# Side-chain swaps in a nanobody against a thiamine-binding domain protein

The target is a thiamine-binding protein domain-containing protein from Bacillota.

Target sequence: MPVVEVKVLPIGTDEASISSYIRDCYAIADSAIGVNVTLTPTSTILEGSLANIFPVVEAMHRSPFYHGADRVVTTMTIDDRQDKPLDMVSLVTSVISDDALL

Starting nanobody, numbered sequentially along the chain: EVQLVESGGGVVQPGGSLRLSCVASRIIISKNEMAWYRQTPGNQRDWLATIFSGGILSYADSVKGRFTVSRDNAKNTVYLQMNSLRPEDTALYYCRDDDNDYWGQGTLVTVSS

A model of the two together, with the target as the first chain:
């Protein structure tokens, strides 16, 4: 499941507007269906499908303009694994069964 | 030419509800960032709500919980559902295509007893 780190940097705003940006960006991310959100001191971590994440990042990028930013720089890092997490019950069951001799 | 046409404004009592419509012609708005604004005489336009291209919604604090923006792509229309209306919601209401900088002409909402 993809994990995406997003950093949204609004430029041309004062300190009073910064908390507005953070609050609105988090609200946007937290409202998204199929996306798990974690706020860190420097970024927002999104977990879900890319199809669900990309619209969230677009909205997070656009949001500061409504709060008075002149420019926004947004960085995203996509860590995308094709590995499936193994269910411990399923793994143990397959190892204990008749196939466990391999 | 491209047009955005708002409708659904009118006179309503405090606590009432209205639904505004913004119908687009000669532009497809289904993937556009569409927003609602309002303006009172002598003031600048205030942002109210946005529907982003992916369907994500954002609201100004002054209307959060009372107003809901939505979109019907088959009708090329954006809506603003306004509930629990107050006299201070009296304004000229505009829709805007924020991707292309097109404005409608506005629809008047008056909230008075």
């Amino acid at each position: 499941m993809p994990v995406v780190e997003v950093k949204v940097l609004p430029i041309g705003t004062d300190e009073a507007s910064i908390s507005s940006y953070i609050r609105d960006c988090y609200a946007i991310a937290d409202s998204a269906i199929g996306v798990n959100v974690t706020l860190t001191p420097t970024s927002t971590i999104l977990e879900g499908s890319l199809a669900n994440i990309f619209p969230v990042v677009e909205a997070m990028h656009r949001s500061p303009f409504y709060h008075g930013a002149d420019r926004v720089v947004t960085t995203m890092t996509i860590d995308d694994r094709q590995d499936k997490p193994l269910d411990m019950v399923s793994l143990v069951t397959s190892v204990i069964s008749d196939d466990a001799l391999l | 030419e491209v047009q955005l046409v708002e409708s659904g404004g009118g006179v309503v009592q405090p606590g009432g509800s209205l639904r505004l419509s913004c119908v687009a012609s000669r532009i497809i708005i289904s993937k556009n960032e569409m927003a609602w604004y309002r303006q009172t005489p002598g003031n600048q336009r205030d942002w109210l709500a946005t529907i982003f291209s992916g369907g994500i919604l954002s609201y100004a604090d002054s209307v959060k919980g009372r107003f809901t923006v939505s979109r019907d792509n088959a009708k090329n229309t954006v809506y603003l559902q306004m509930n629990s209306l107050r006299p201070e919601d009296t304004a000229l209401y505009y829709c805007r295509d924020d991707d292309n900088d097109y404005w409608g002409q506005g629809t008047l909402v008056t909230v008075s007893s």

All structures here were modelled, so every effect on binding is a prediction rather than a measurement.

## S58A

The starting nanobody was the first template, the design that candidates had to beat. Its S58, in CDR2, only grazed target I28. The alanine candidate ranked about the same and was not kept. A58 made no steady contact, while binder W47 reached target H67 and binder E33 came near the like-charged target E58. The serine hydroxyl apparently contributed little.

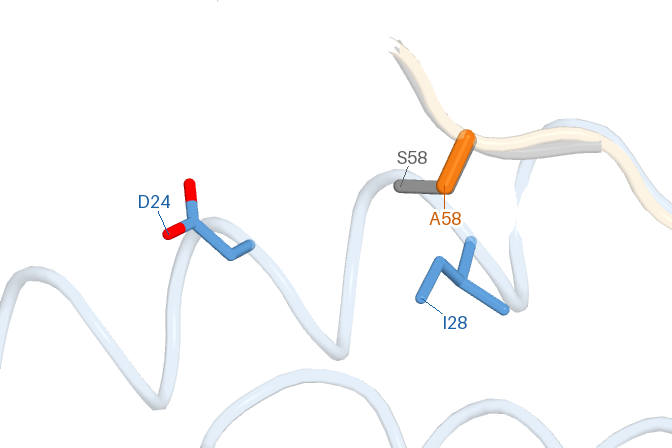
S58A near target D24 and I28, with the old side chain gray, the new one orange and target residues blue. Throughout, dashed lines are the polar contacts of just the one model drawn; the description keeps to bonds found in a majority of the models.

## F52W

Binder F52, also in CDR2, lay against target I28, A59, R62 and Y66. Tryptophan brought a large predicted loss. No reliable pose emerged, so its contacts are unknown, but the double ring may be too bulky for this site.

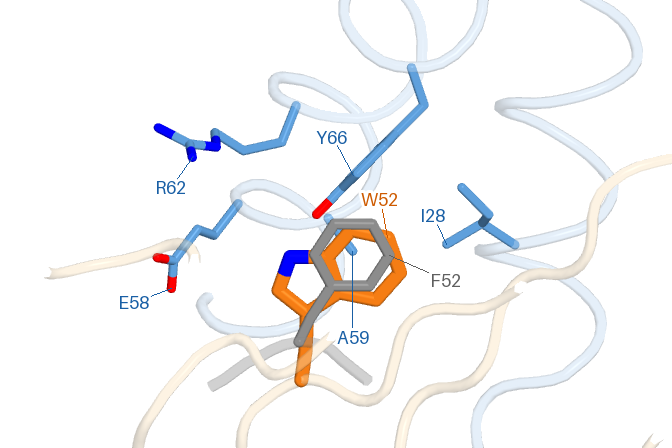
F52W with target I28, E58, A59, R62 and Y66.

## F52T

Threonine replaced the same ring between target I28 and Y66. This candidate scored far below the template and could not be placed with confidence. A short, polar side chain would probably leave much of that surface uncovered.

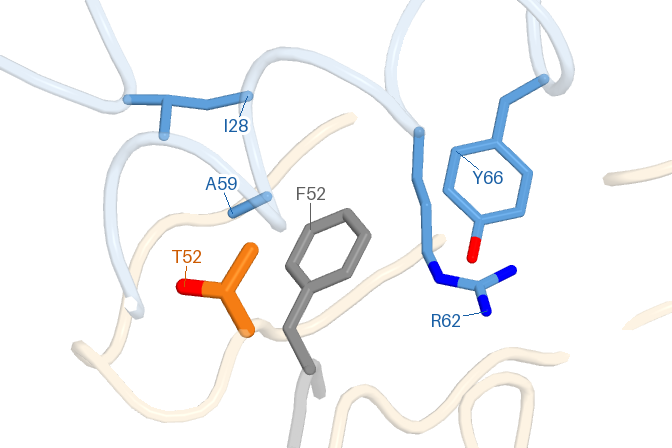
F52T with target I28, A59, R62 and Y66.

## F52I

Isoleucine offered the target residues around binder F52 a branched hydrocarbon. It ranked far worse, with no dependable pose. Hydrophobic character alone seemed insufficient without the ring's reach and flat face.

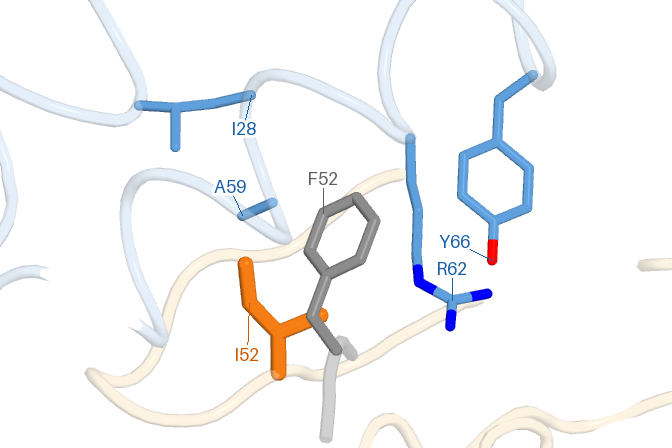
F52I with target I28, A59, R62 and Y66.

## G54Q

Binder G54, in CDR2, just brushed target P55. Glutamine left the ranking essentially unchanged, and the template stayed. Q54 settled against P55 and binder W47 met target H67, but binder S53 lost its hydrogen bond to target E58. These changes may have cancelled.

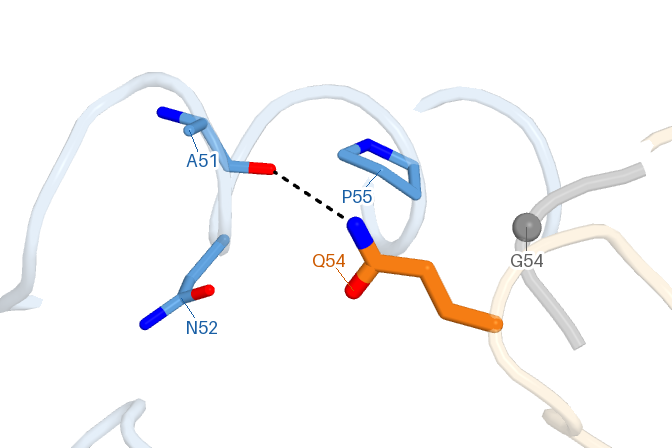
G54Q with target A51, N52 and P55.

## A35F

Binder A35, in CDR1, made only glancing contact with target Y66. With phenylalanine, the predicted loss was large and the binding pose uncertain. Binder E33, W47, T50, F52 and D98 already surrounded that tyrosine, so another ring probably had no room.

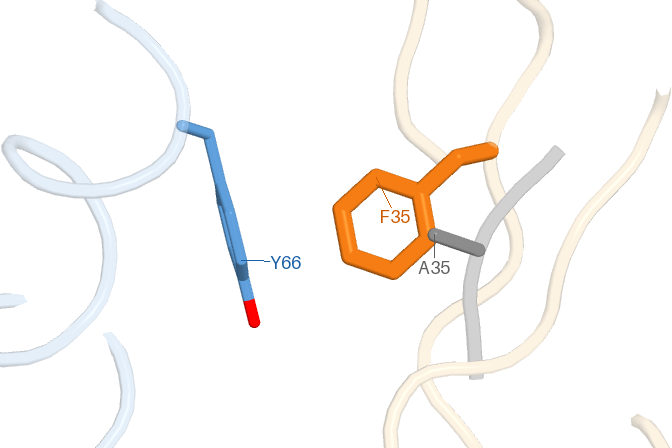
A35F beside target Y66.

## T50L

Binder T50, in CDR2, both pressed against target Y66 and hydrogen-bonded to it. The leucine candidate ranked far worse and gave no trustworthy complex. Leucine lacks the hydroxyl and adds bulk, and either change could disturb the fit around Y66.

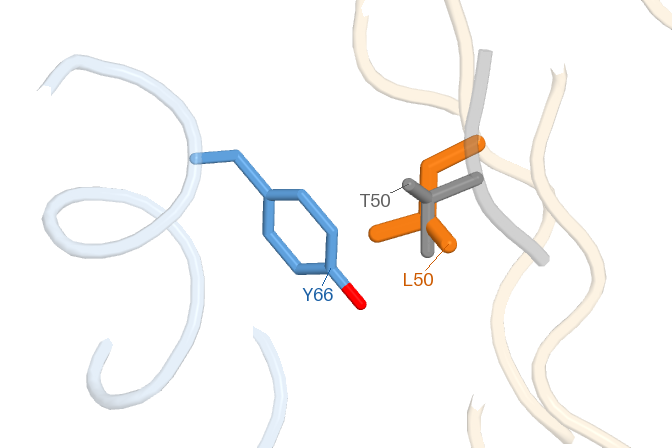
T50L beside target Y66.

## S58K

Lysine put a long, positively charged chain where binder S58 had grazed target I28. The result scored far below the template. Without a reliable pose the cause is unclear, though a charge may be hard to accommodate beside that nonpolar residue.

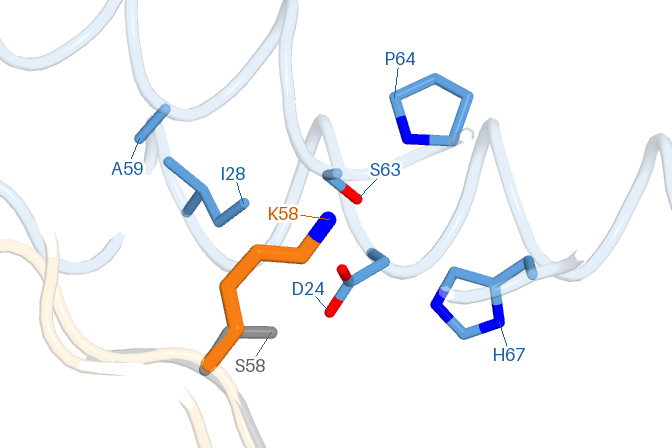
S58K laid onto the template's pose, with target D24, I28, A59, S63, P64 and H67.

## F52L

Leucine, which branches farther from the backbone than isoleucine, took over from binder F52 against target I28, A59, R62 and Y66. A large predicted loss followed, with no settled pose. Moving the branch did not appear to make up for the missing ring.

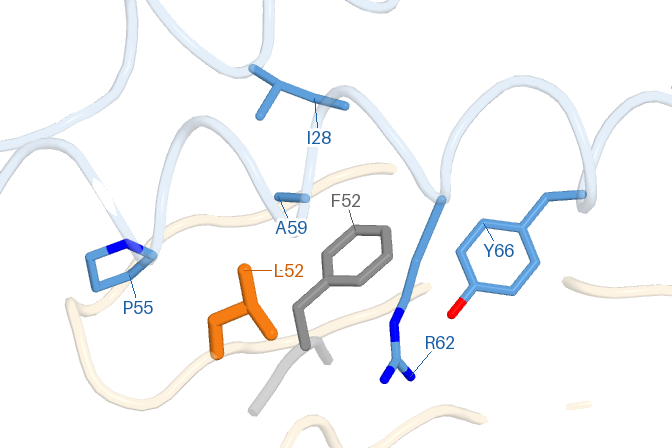
F52L with target I28, P55, A59, R62 and Y66.

## S53R

Binder S53, in CDR2, hydrogen-bonded to target E58. The arginine candidate ranked better and became the template. R53 formed a salt bridge with E58, while binder W47 gained contact with target H67 and binder I56 with target I28. Arginine likely suits this spot because it can still donate hydrogen bonds to the carboxylate while complementing its charge.

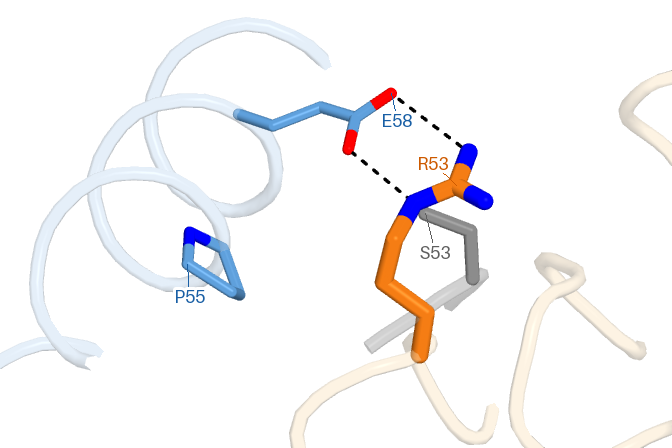
S53R with target P55 and E58.

## F52M

In the template carrying R53, binder F52 rested on target A59, R62 and Y66. Methionine scored far below it, and the complex could not be modelled confidently. A flexible chain of similar length seemingly could not stand in for a rigid, flat ring.

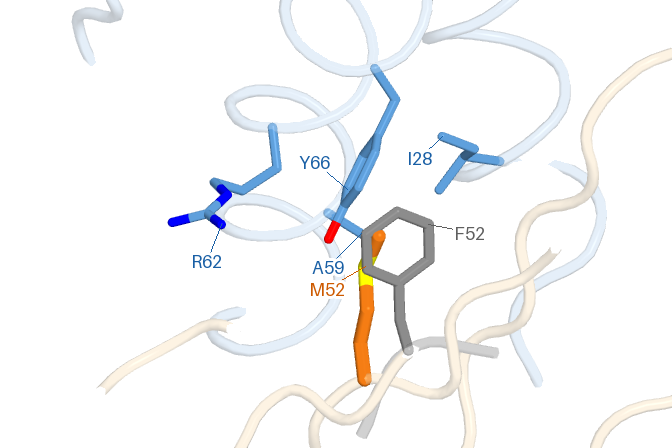
F52M with target I28, A59, R62 and Y66.

## F52P

Proline replaced the binder phenylalanine facing target A59, R62 and Y66. It ranked far worse and produced no convincing pose. Besides removing the aromatic surface, proline restricts the backbone and might distort CDR2.

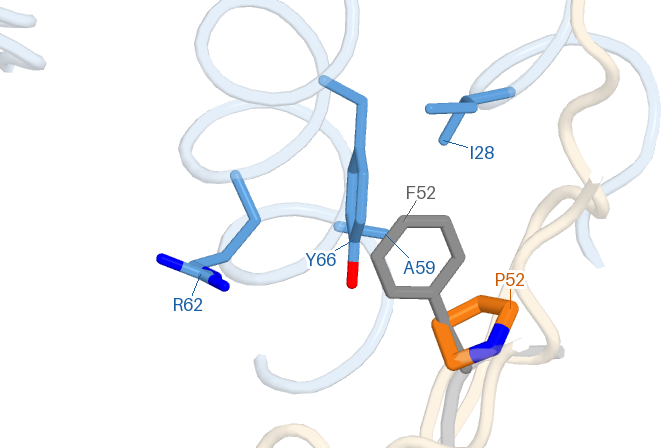
F52P laid onto the template's pose, with target I28, A59, R62 and Y66.

## S58K alongside R53

With R53 present, binder S58 hydrogen-bonded to target D24. Swapping in lysine gave a predicted loss, so serine stayed. K58 formed a salt bridge with D24 and both hydrogen-bonded to and lay against target S63 and H67, while binder W47 lost H67. These contacts do not readily explain the outcome. Shedding water from a charged group may have cost more than the new bonds returned.

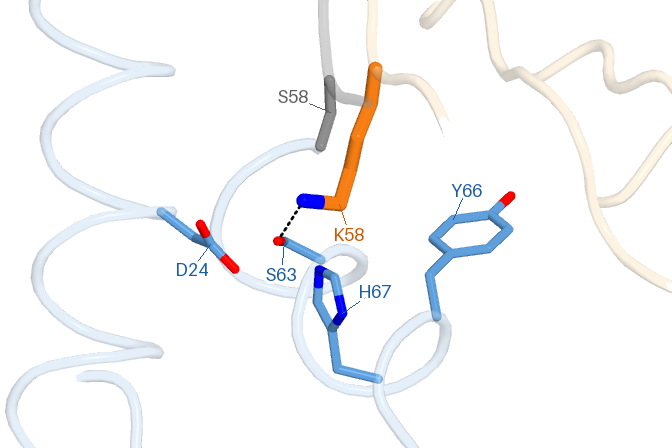
S58K with target D24, S63, Y66 and H67.

## S58A alongside R53

Alanine removed the binder hydroxyl that bonded to target D24. The candidate scored level with the template and was set aside. A58 had no lasting contact, and binder I56 picked up target P55. The hydrogen bond to D24 therefore looked dispensable.

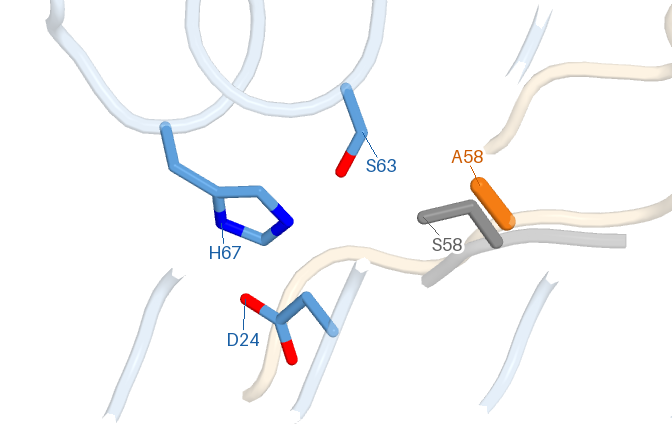
S58A with target D24, S63 and H67.

## S58W

Tryptophan put a broad aromatic group in place of binder S58 and its bond to target D24. This was a predicted gain, and W58 joined R53 in the template. The ring lay across target D24, I28, S63 and Y66. Nearby, binder F52 traded target Y66 for I28, and binder I56 traded I28 for P55.

Since alanine was neutral here and lysine unfavorable, the benefit probably came from covering the surface with a large, uncharged ring.

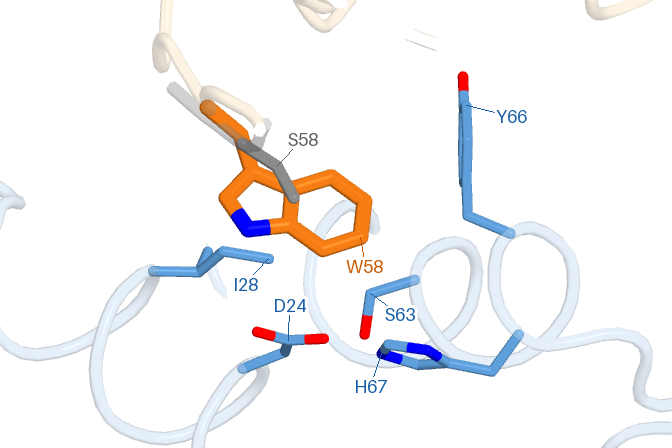
S58W with target D24, I28, S63, Y66 and H67.

## D98S

Binder D98, in CDR3, touched target Y66 and hydrogen-bonded to it. The serine candidate scored above the template, and the swap was kept. S98 retained a hydrogen bond to Y66 and added one involving backbone with target R62. Binder A35 and Y37 now also packed against Y66. A smaller, neutral residue may have let the tyrosine sit deeper without burying a charge beside it.

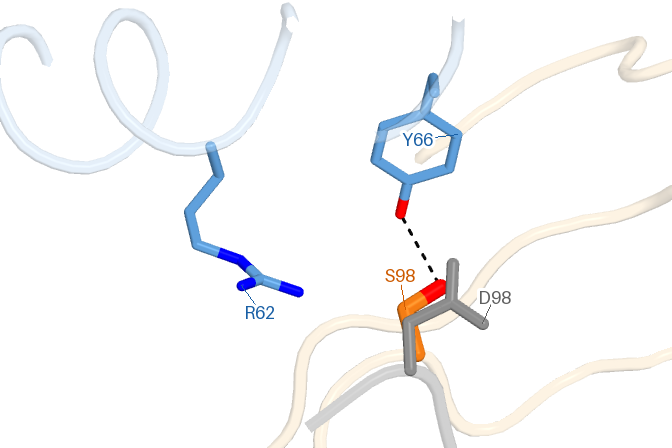
D98S with target R62 and Y66.

## The resulting design

The best design carried S53R/S58W/D98S. It ranked far better than the starting nanobody, and its predicted interface was confident.

Final sequence: EVQLVESGGGVVQPGGSLRLSCVASRIIISKNEMAWYRQTPGNQRDWLATIFRGGILWYADSVKGRFTVSRDNAKNTVYLQMNSLRPEDTALYYCRDSDNDYWGQGTLVTVSS

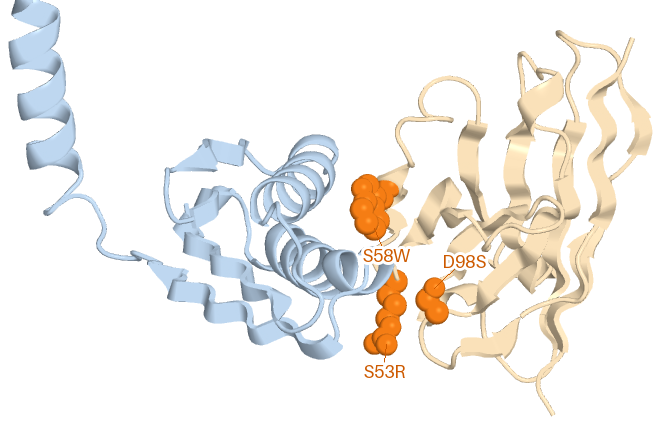
The whole final complex, with the target pale blue, the binder pale orange and the side chains that differ from the start as orange spheres.

## What the target wants

The predictions favor a binder that encloses Y66 on the target's helical surface. In the final model, binder E33, T50 and S98 hydrogen-bonded to this tyrosine, while A35, Y37, W47 and W58 packed around it. Small residues were favored close in: alanine over phenylalanine at 35, threonine over leucine at 50, and serine over aspartate at 98.

Two binder rings covered the adjoining surface. Position 52, against target I28, A59 and R62, favored phenylalanine over every larger, smaller or more flexible replacement tried. Position 58 favored tryptophan, which finally spanned target D24, I28, S63, Y66 and H67. Binder I56 extended the nonpolar contact to target P55 and V56.

Charge pairing depended on location. Binder R53 opposite target E58 was a predicted gain, and binder E33 paired with target R62 in both the first and final models, though it was never varied. Lysine at binder 58 ranked worse even when it reached target D24. The predictions thus argue against that lysine, against replacing binder F52, and against added bulk at binder 35 and 50.